Minibinder mutants against a VRR-NUC domain-containing protein

Target, a VRR-NUC domain-containing protein: MRESTLERQLVNAVARIGGRAEKWTCPGNSGVPDRIVILPGGRVAFVEMKAPGKPLRPLQQKWARTLQELGHKVYKIDSVEGINRFIAKVILDEI

Starting minibinder: GEKEMRKKYVKQIRKIIRRDGKKFLDNVKKNFDKMSADEMERDLDFYMIIFKYLLEEIEKQSGEPDKKLEKEVEELKKKVEKLIEKKRAQ

Here is the predicted structure of the unmutated complex.
Amino acid sequence: MRESTLERQLVNAVARIGGRAEKWTCPGNSGVPDRIVILPGGRVAFVEMKAPGKPLRPLQQKWARTLQELGHKVYKIDSVEGINRFIAKVILDEI
Amino acid sequence: GEKEMRKKYVKQIRKIIRRDGKKFLDNVKKNFDKMSADEMERDLDFYMIIFKYLLEEIEKQSGEPDKKLEKEVEELKKKVEKLIEKKRAQ
Repeated sequence: MRESTLERQLVNAVARIGGRAEKWTCPGNSGVPDRIVILPGGRVAFVEMKAPGKPLRPLQQKWARTLQELGHKVYKIDSVEGINRFIAKVILDEI
Repeated sequence: GEKEMRKKYVKQIRKIIRRDGKKFLDNVKKNFDKMSADEMERDLDFYMIIFKYLLEEIEKQSGEPDKKLEKEVEELKKKVEKLIEKKRAQ
């Protein structure tokens, strides 16, 4: 499955639970997660969409670690099953 | 204690399944004319998968399956399937 198709499926899945999955950039900083997922209740998660089997690049790994150390959730998603698990996790984290 | 918090957590998961299941069914009914059968089926598949994960979490925390809630989810599935059949017959 292509990365762009997975991105559309993520956007739709997040919308179904009342959130927004938006692309974001950080000028002057390479490797930030591809999407910020904004959820009801003031919750935010960061998502990196990859084609199946593609690892995070070194700068992406560094950013993911930095965000996690600051207390944010960062996910790498490379499949429809990954999207579904992410959505279930988000719902469970609301409680 | 921990036992009380697990009971509260499981109770909240049950509420989410019931709330979101009702919201989904109501949305399909409300938007029946605007939605295609394929859109309804994709949404149904999505919610059935998500509810499966949530039911599994209930079983993990409580030590047993919630058979009553599983039945409620199956009934919801059947109701939406009938609406899909109605749409496809148009």

All structures and outcomes described here were predicted by a structural model, and none was verified by measurement.

1. Y53->L was a large predicted gain for binding over the starting design. On binder helix 2, Y53 had hydrogen-bonded to target E81 and rested against target N84, R85 and A88. Leucine gave up the hydrogen bond but stayed against N84 and A88, which suggested that a compact aliphatic side chain suited this patch better than a ring with a polar tip. This mutant became the working design.

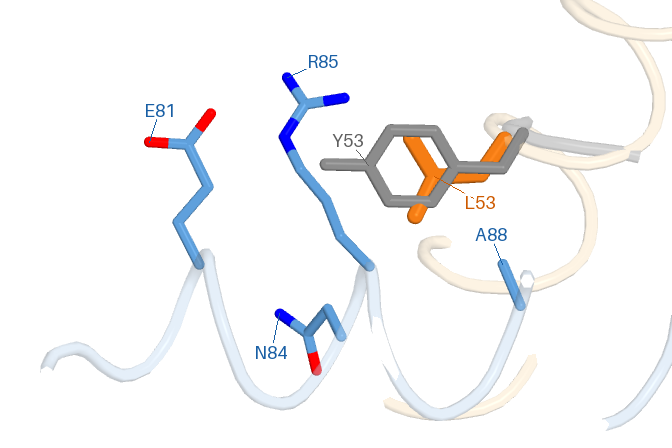
Y53->L near target E81, N84, R85 and A88, with the old side chain in gray, the new one in orange and target residues in blue. Only one of the repeated predictions is pictured each time, with dashes for its possible hydrogen bonds; a bond that most other predictions lack is treated as absent in the text.

2. L53->H appeared to impair modelled binding severely. Histidine kept the contact with target A88 but traded target N84 for R85. Elsewhere, binder F46 came away from target I17, and binder Y47 lost its hydrogen bond to the backbone of target R16. Like tyrosine, histidine put a polar ring beside the A88 methyl group, probably a poorer match than leucine. L53 was kept.

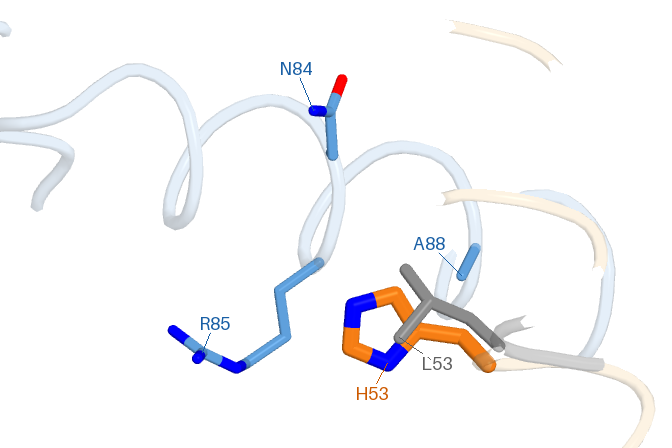
L53->H with target N84, R85 and A88.

3. For D20->M, the predicted outcome against the working design was a gain. D20, on binder helix 1, had made no lasting contact with the target, whereas methionine reached target I91. A flexible nonpolar chain in place of a carboxylate probably extended the hydrophobic interface, outweighing the loss of the contact between binder F46 and target I17. M20 was carried forward.

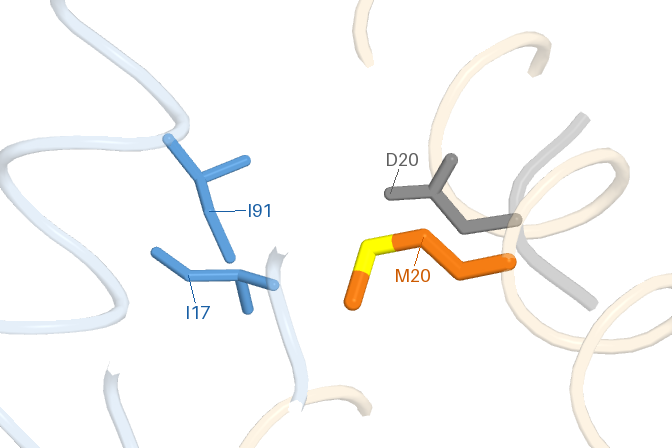
D20->M with target I17 and I91.

4. I49->L was a large loss for computed binding. Both isomers lay against target N84 from binder helix 2, but the mutant lacked the hydrogen bond from binder Y47 to the target R16 backbone. Leucine branches farther from the main chain and may have fitted awkwardly beside N84, though the contacts did not explain so large an effect. I49 stayed.

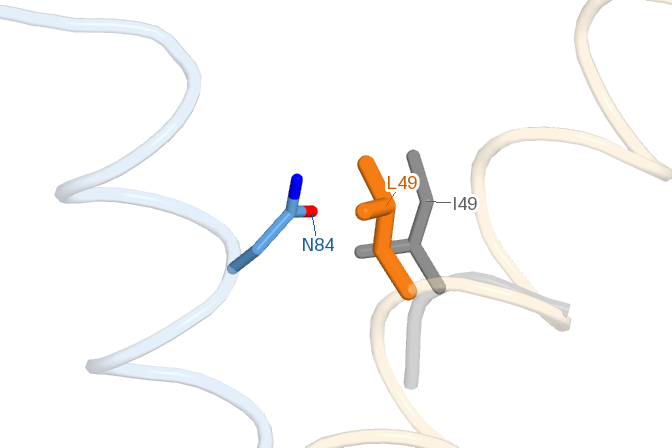
I49->L beside target N84.

5. E57->N appeared to weaken predicted binding and was not kept. This position on binder helix 2 touched target L92 both before and after, so the contacts offered no clear cause. Possibly the longer glutamate, with its extra methylene, gave the leucine more nonpolar surface to rest on than asparagine did.

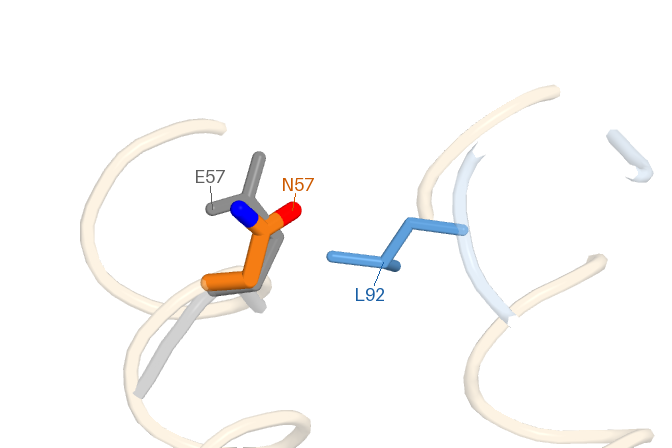
E57->N beside target L92.

6. Compared with the working design, F46->D came out as a large predicted loss. From binder helix 2, the phenyl ring had spanned target A13, R16 and I87. Aspartate formed a salt bridge with R16 but reached neither nonpolar residue. Binder Y47 also lost its hydrogen bond to the target backbone, and binder L53 left target N84. The new charge pair apparently could not replace the ring's hydrophobic coverage, and F46 was retained.

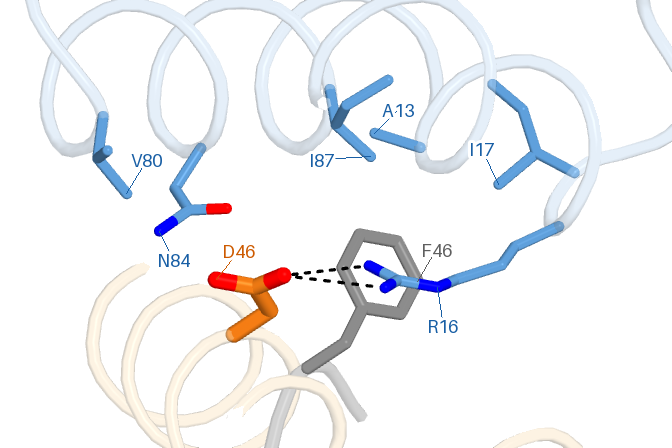
F46->D among target A13, R16, I17, V80, N84 and I87.

7. L54->P was a severe loss for modelled binding and was discarded. L54, on binder helix 2, had nestled against target I91 and L92. The mutant could not be placed reliably on the target, so its contacts were unknown. Proline lacks both leucine's reach and the backbone NH needed for helical hydrogen bonding, and it probably distorted the main binding helix.

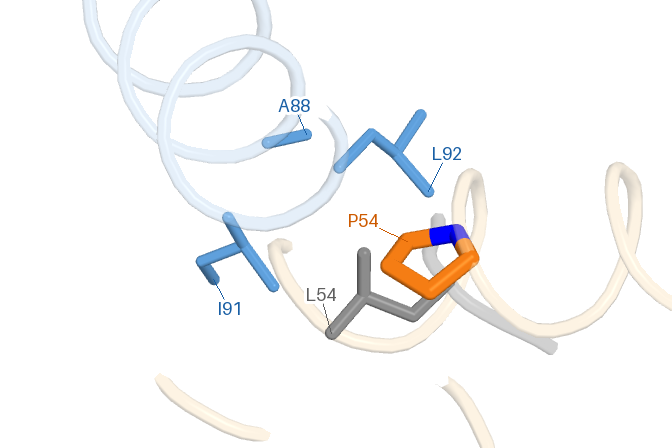
L54->P with target A88, I91 and L92.

8. G1->S appeared to have no effect on predicted binding. Neither residue engaged the target steadily from the loop at the binder's N terminus, where an added hydroxyl probably just faced solvent. The working design kept G1.

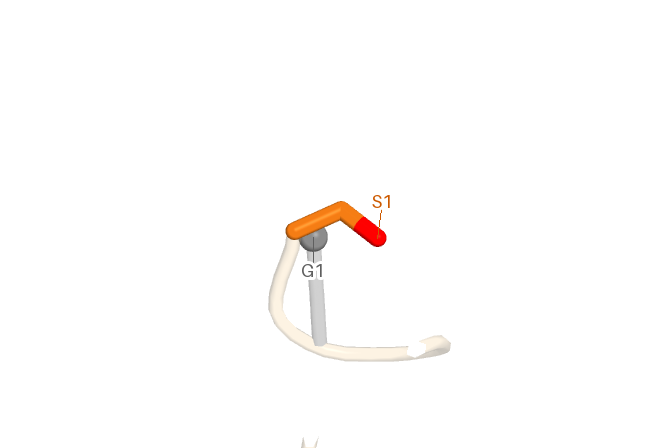
G1->S, with no target residue near enough to draw.

9. For R42->E, the computed outcome relative to the working design was a wash. Arginine and glutamate alike only grazed target R16 from binder helix 2. Reversing the charge near an arginine could in principle add attraction, but this position seemed too peripheral for that to matter. R42 stayed.

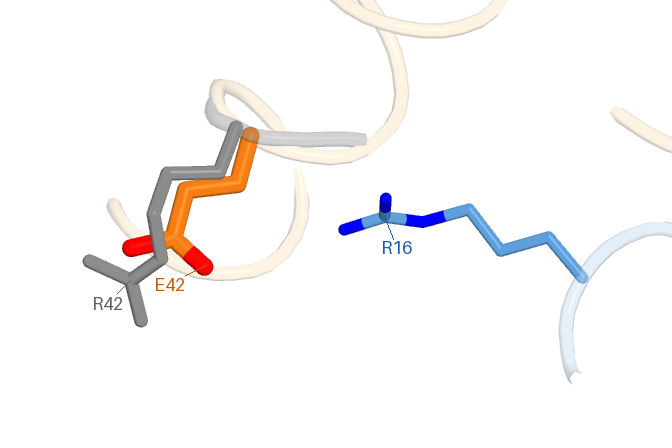
R42->E near target R16.

10. D43->I was a large predicted loss for binding. D43, on binder helix 2, had formed a salt bridge with target R16, and the mutant had no dependable modelled position on the target. Isoleucine cannot pair with a guanidinium group, so the missing charge interaction was the likely cause. D43 was kept.

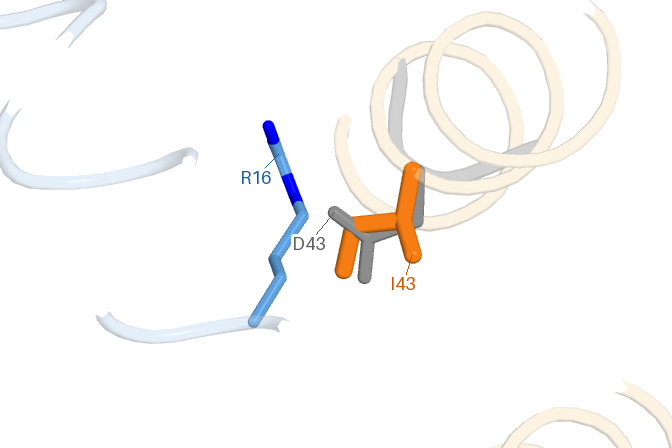
D43->I near target R16, with the mutant laid onto the working design's pose.

11. L76->F appeared to leave modelled binding unchanged and was not adopted. Position 76, on binder helix 3, had no persistent target contact with either side chain. The binder seemed to accommodate the larger ring without consequence for the interface.

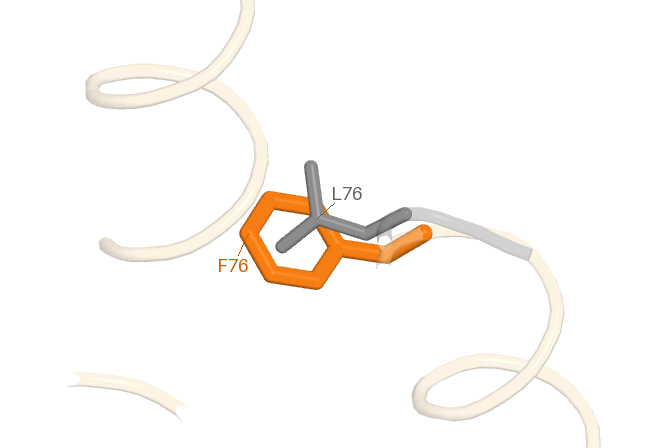
L76->F, with no target residue in drawing range.

12. Set against the working design, I49->A was a predicted gain. Isoleucine had pressed against target N84, while alanine only brushed it. Together with the leucine result, this suggested that bulk here hindered the seating of binder helix 2. The hydrogen bond from binder Y47 to the target R16 backbone disappeared again, so its loss alone was unlikely to explain the drop with leucine. A49 joined L53 and M20 in the working design.

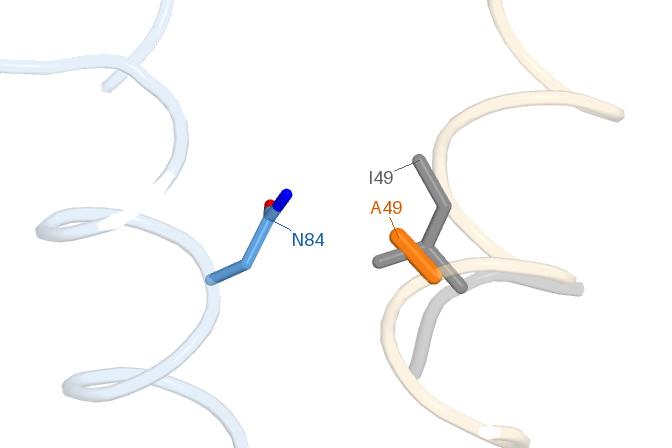
I49->A beside target N84.

13. I16->V was neutral for predicted binding. On binder helix 1, I16 had touched target I91 and I95, and the shorter valine reached only I95. Binder I13 picked up a contact with target I95, which may have compensated. The working design kept I16.

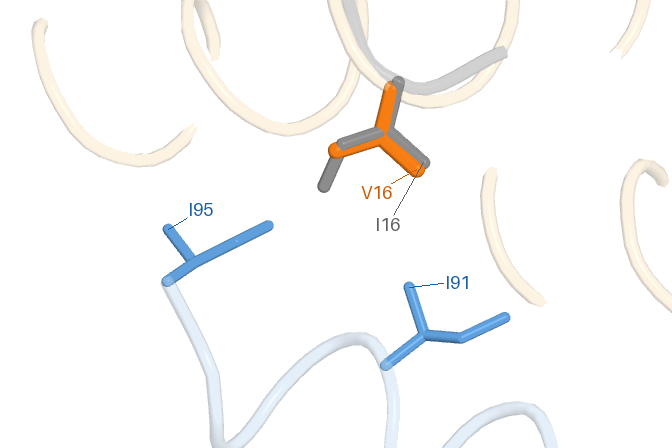
I16->V with target I91 and I95.

14. L69->M appeared to make no difference to computed binding. Neither side chain held a contact with the target from binder helix 3, and methionine probably filled much the same nonpolar space as leucine. The mutation was set aside.

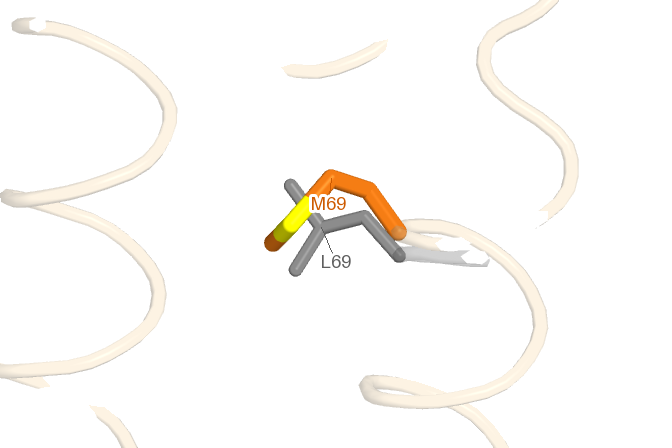
L69->M, with no target residue close enough to show.

15. For V80->I, the predicted result against the working design was a wash. Binder V80, also on helix 3, had no stable contact with the target, and enlarging it by a carbon created none. Valine stayed.

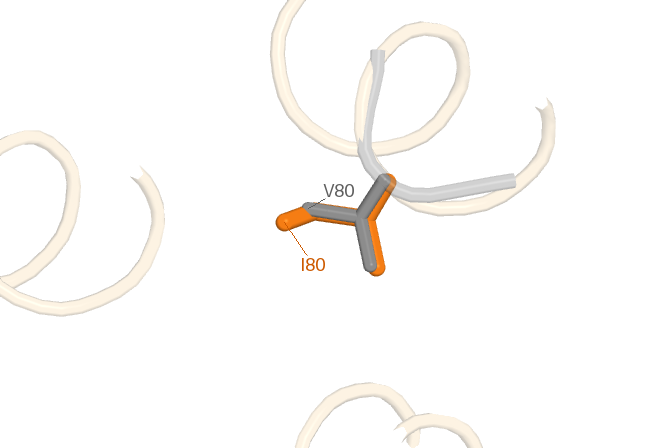
Binder V80->I, with no target residue near enough to draw.

16. L54->V was a loss for predicted binding. Where leucine had sat firmly against target I91 and L92, valine only skimmed target A88 and L92, and a new contact between binder I13 and target I95 did not make up the difference. As with proline, shorter reach and a poorer fit to a helix were plausible causes. L54 was retained.

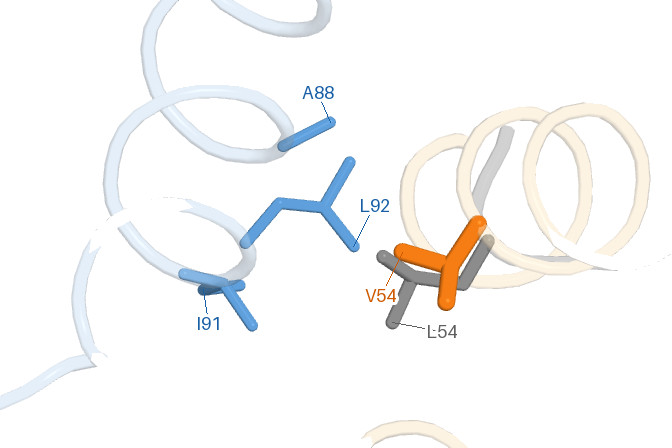
L54->V with target A88, I91 and L92.

17. D43->E appeared neither to help nor to harm modelled binding. Glutamate preserved the salt bridge with target R16 and also lay along that residue. Beside the isoleucine result, this implied that negative charge mattered more here than side-chain length. D43 remained in the working design.

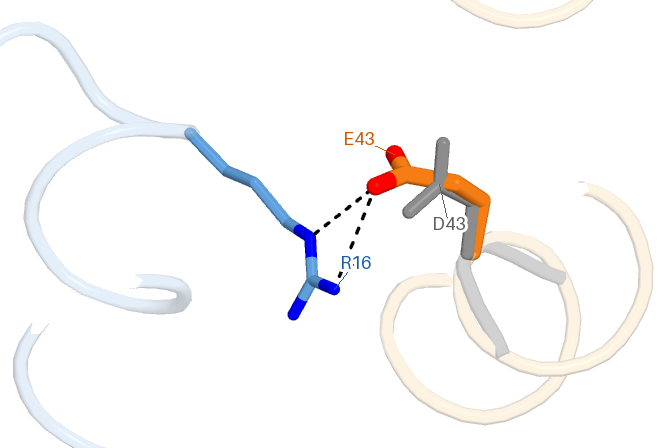
D43->E beside target R16.

18. Relative to the working design, F46->K was a large computed loss. Phenylalanine had covered target A13, R16 and I87, but with lysine no trustworthy bound arrangement emerged. Like aspartate, lysine probably failed to cover the nonpolar patch, and its positive charge may also have repelled R16. F46 was kept.

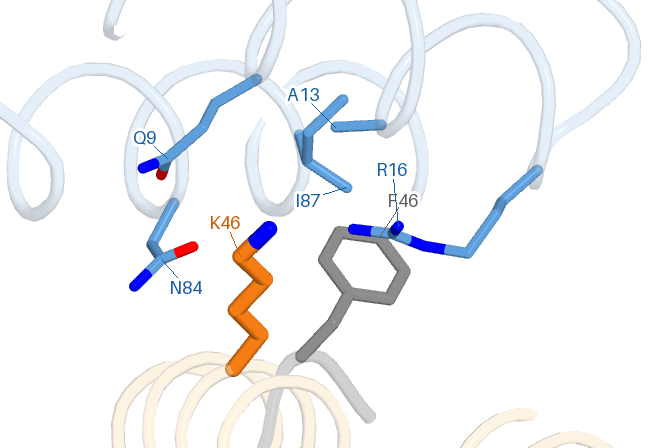
F46->K among target Q9, A13, R16, N84 and I87.

19. M40->I was predicted to be binding-neutral. Although it lay on binder helix 2, position 40 made no sustained target contact as either methionine or isoleucine, which probably explained its tolerance. The mutation was not carried forward.

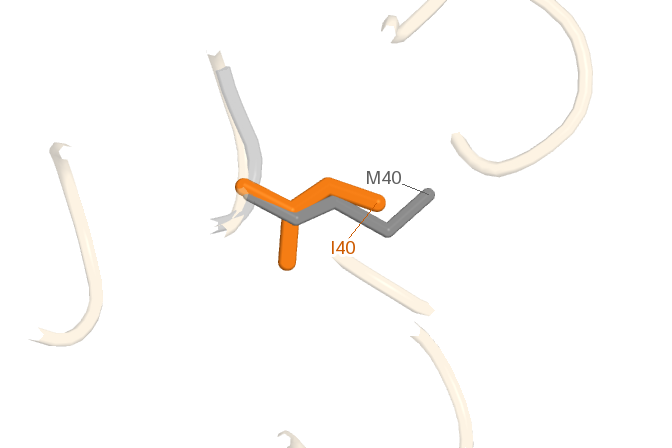
M40->I, with no target residue close enough to show.

The best design overall was mutant 12, carrying D20->M/I49->A/Y53->L. Its interface was modelled with confidence, and its predicted binding was far better than that of the starting design.

Final sequence: GEKEMRKKYVKQIRKIIRRMGKKFLDNVKKNFDKMSADEMERDLDFYMAIFKLLLEEIEKQSGEPDKKLEKEVEELKKKVEKLIEKKRAQ

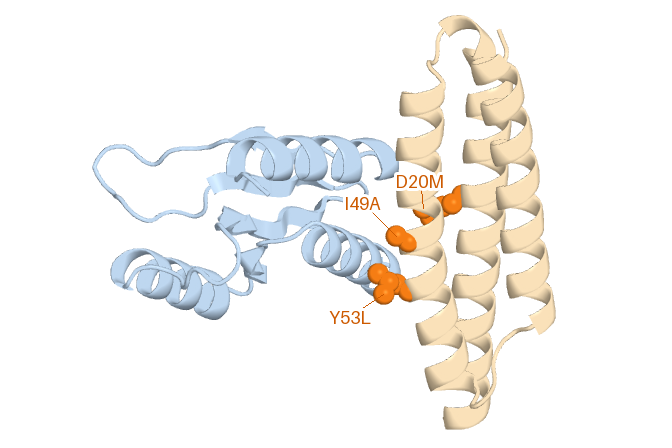
The final complex, with the target in pale blue, the binder in pale orange and the side chains from D20->M/I49->A/Y53->L as orange spheres.

The predictions favored a mostly hydrophobic face built from binder helices 1 and 2. On helix 2, F46 covered target A13, R16 and I87, while I50 met target N84 and I87. Binder L53 lay against target N84, R85 and A88, binder L54 against target I91 and L92, and binder E57 against target L92. From helix 1, Y9, Q12, I13, I16 and M20 together covered target I91, L92 and I95. Binder D43 added a salt bridge to target R16.

Among the binder side chains tried, predicted binding was best with phenylalanine at 46, leucine at 53 and 54, methionine at 20, a small residue at 49, glutamate at 57 and either acid at 43. Position 16 accepted isoleucine or valine. The predictions argued against charge at 46, a nonpolar replacement for the acid at 43, polar rings at 53, bulk at 49 (especially leucine), proline or valine at 54, and asparagine at 57. Mutations at the N terminus, at 40 and 42, and on helix 3 made little predicted difference.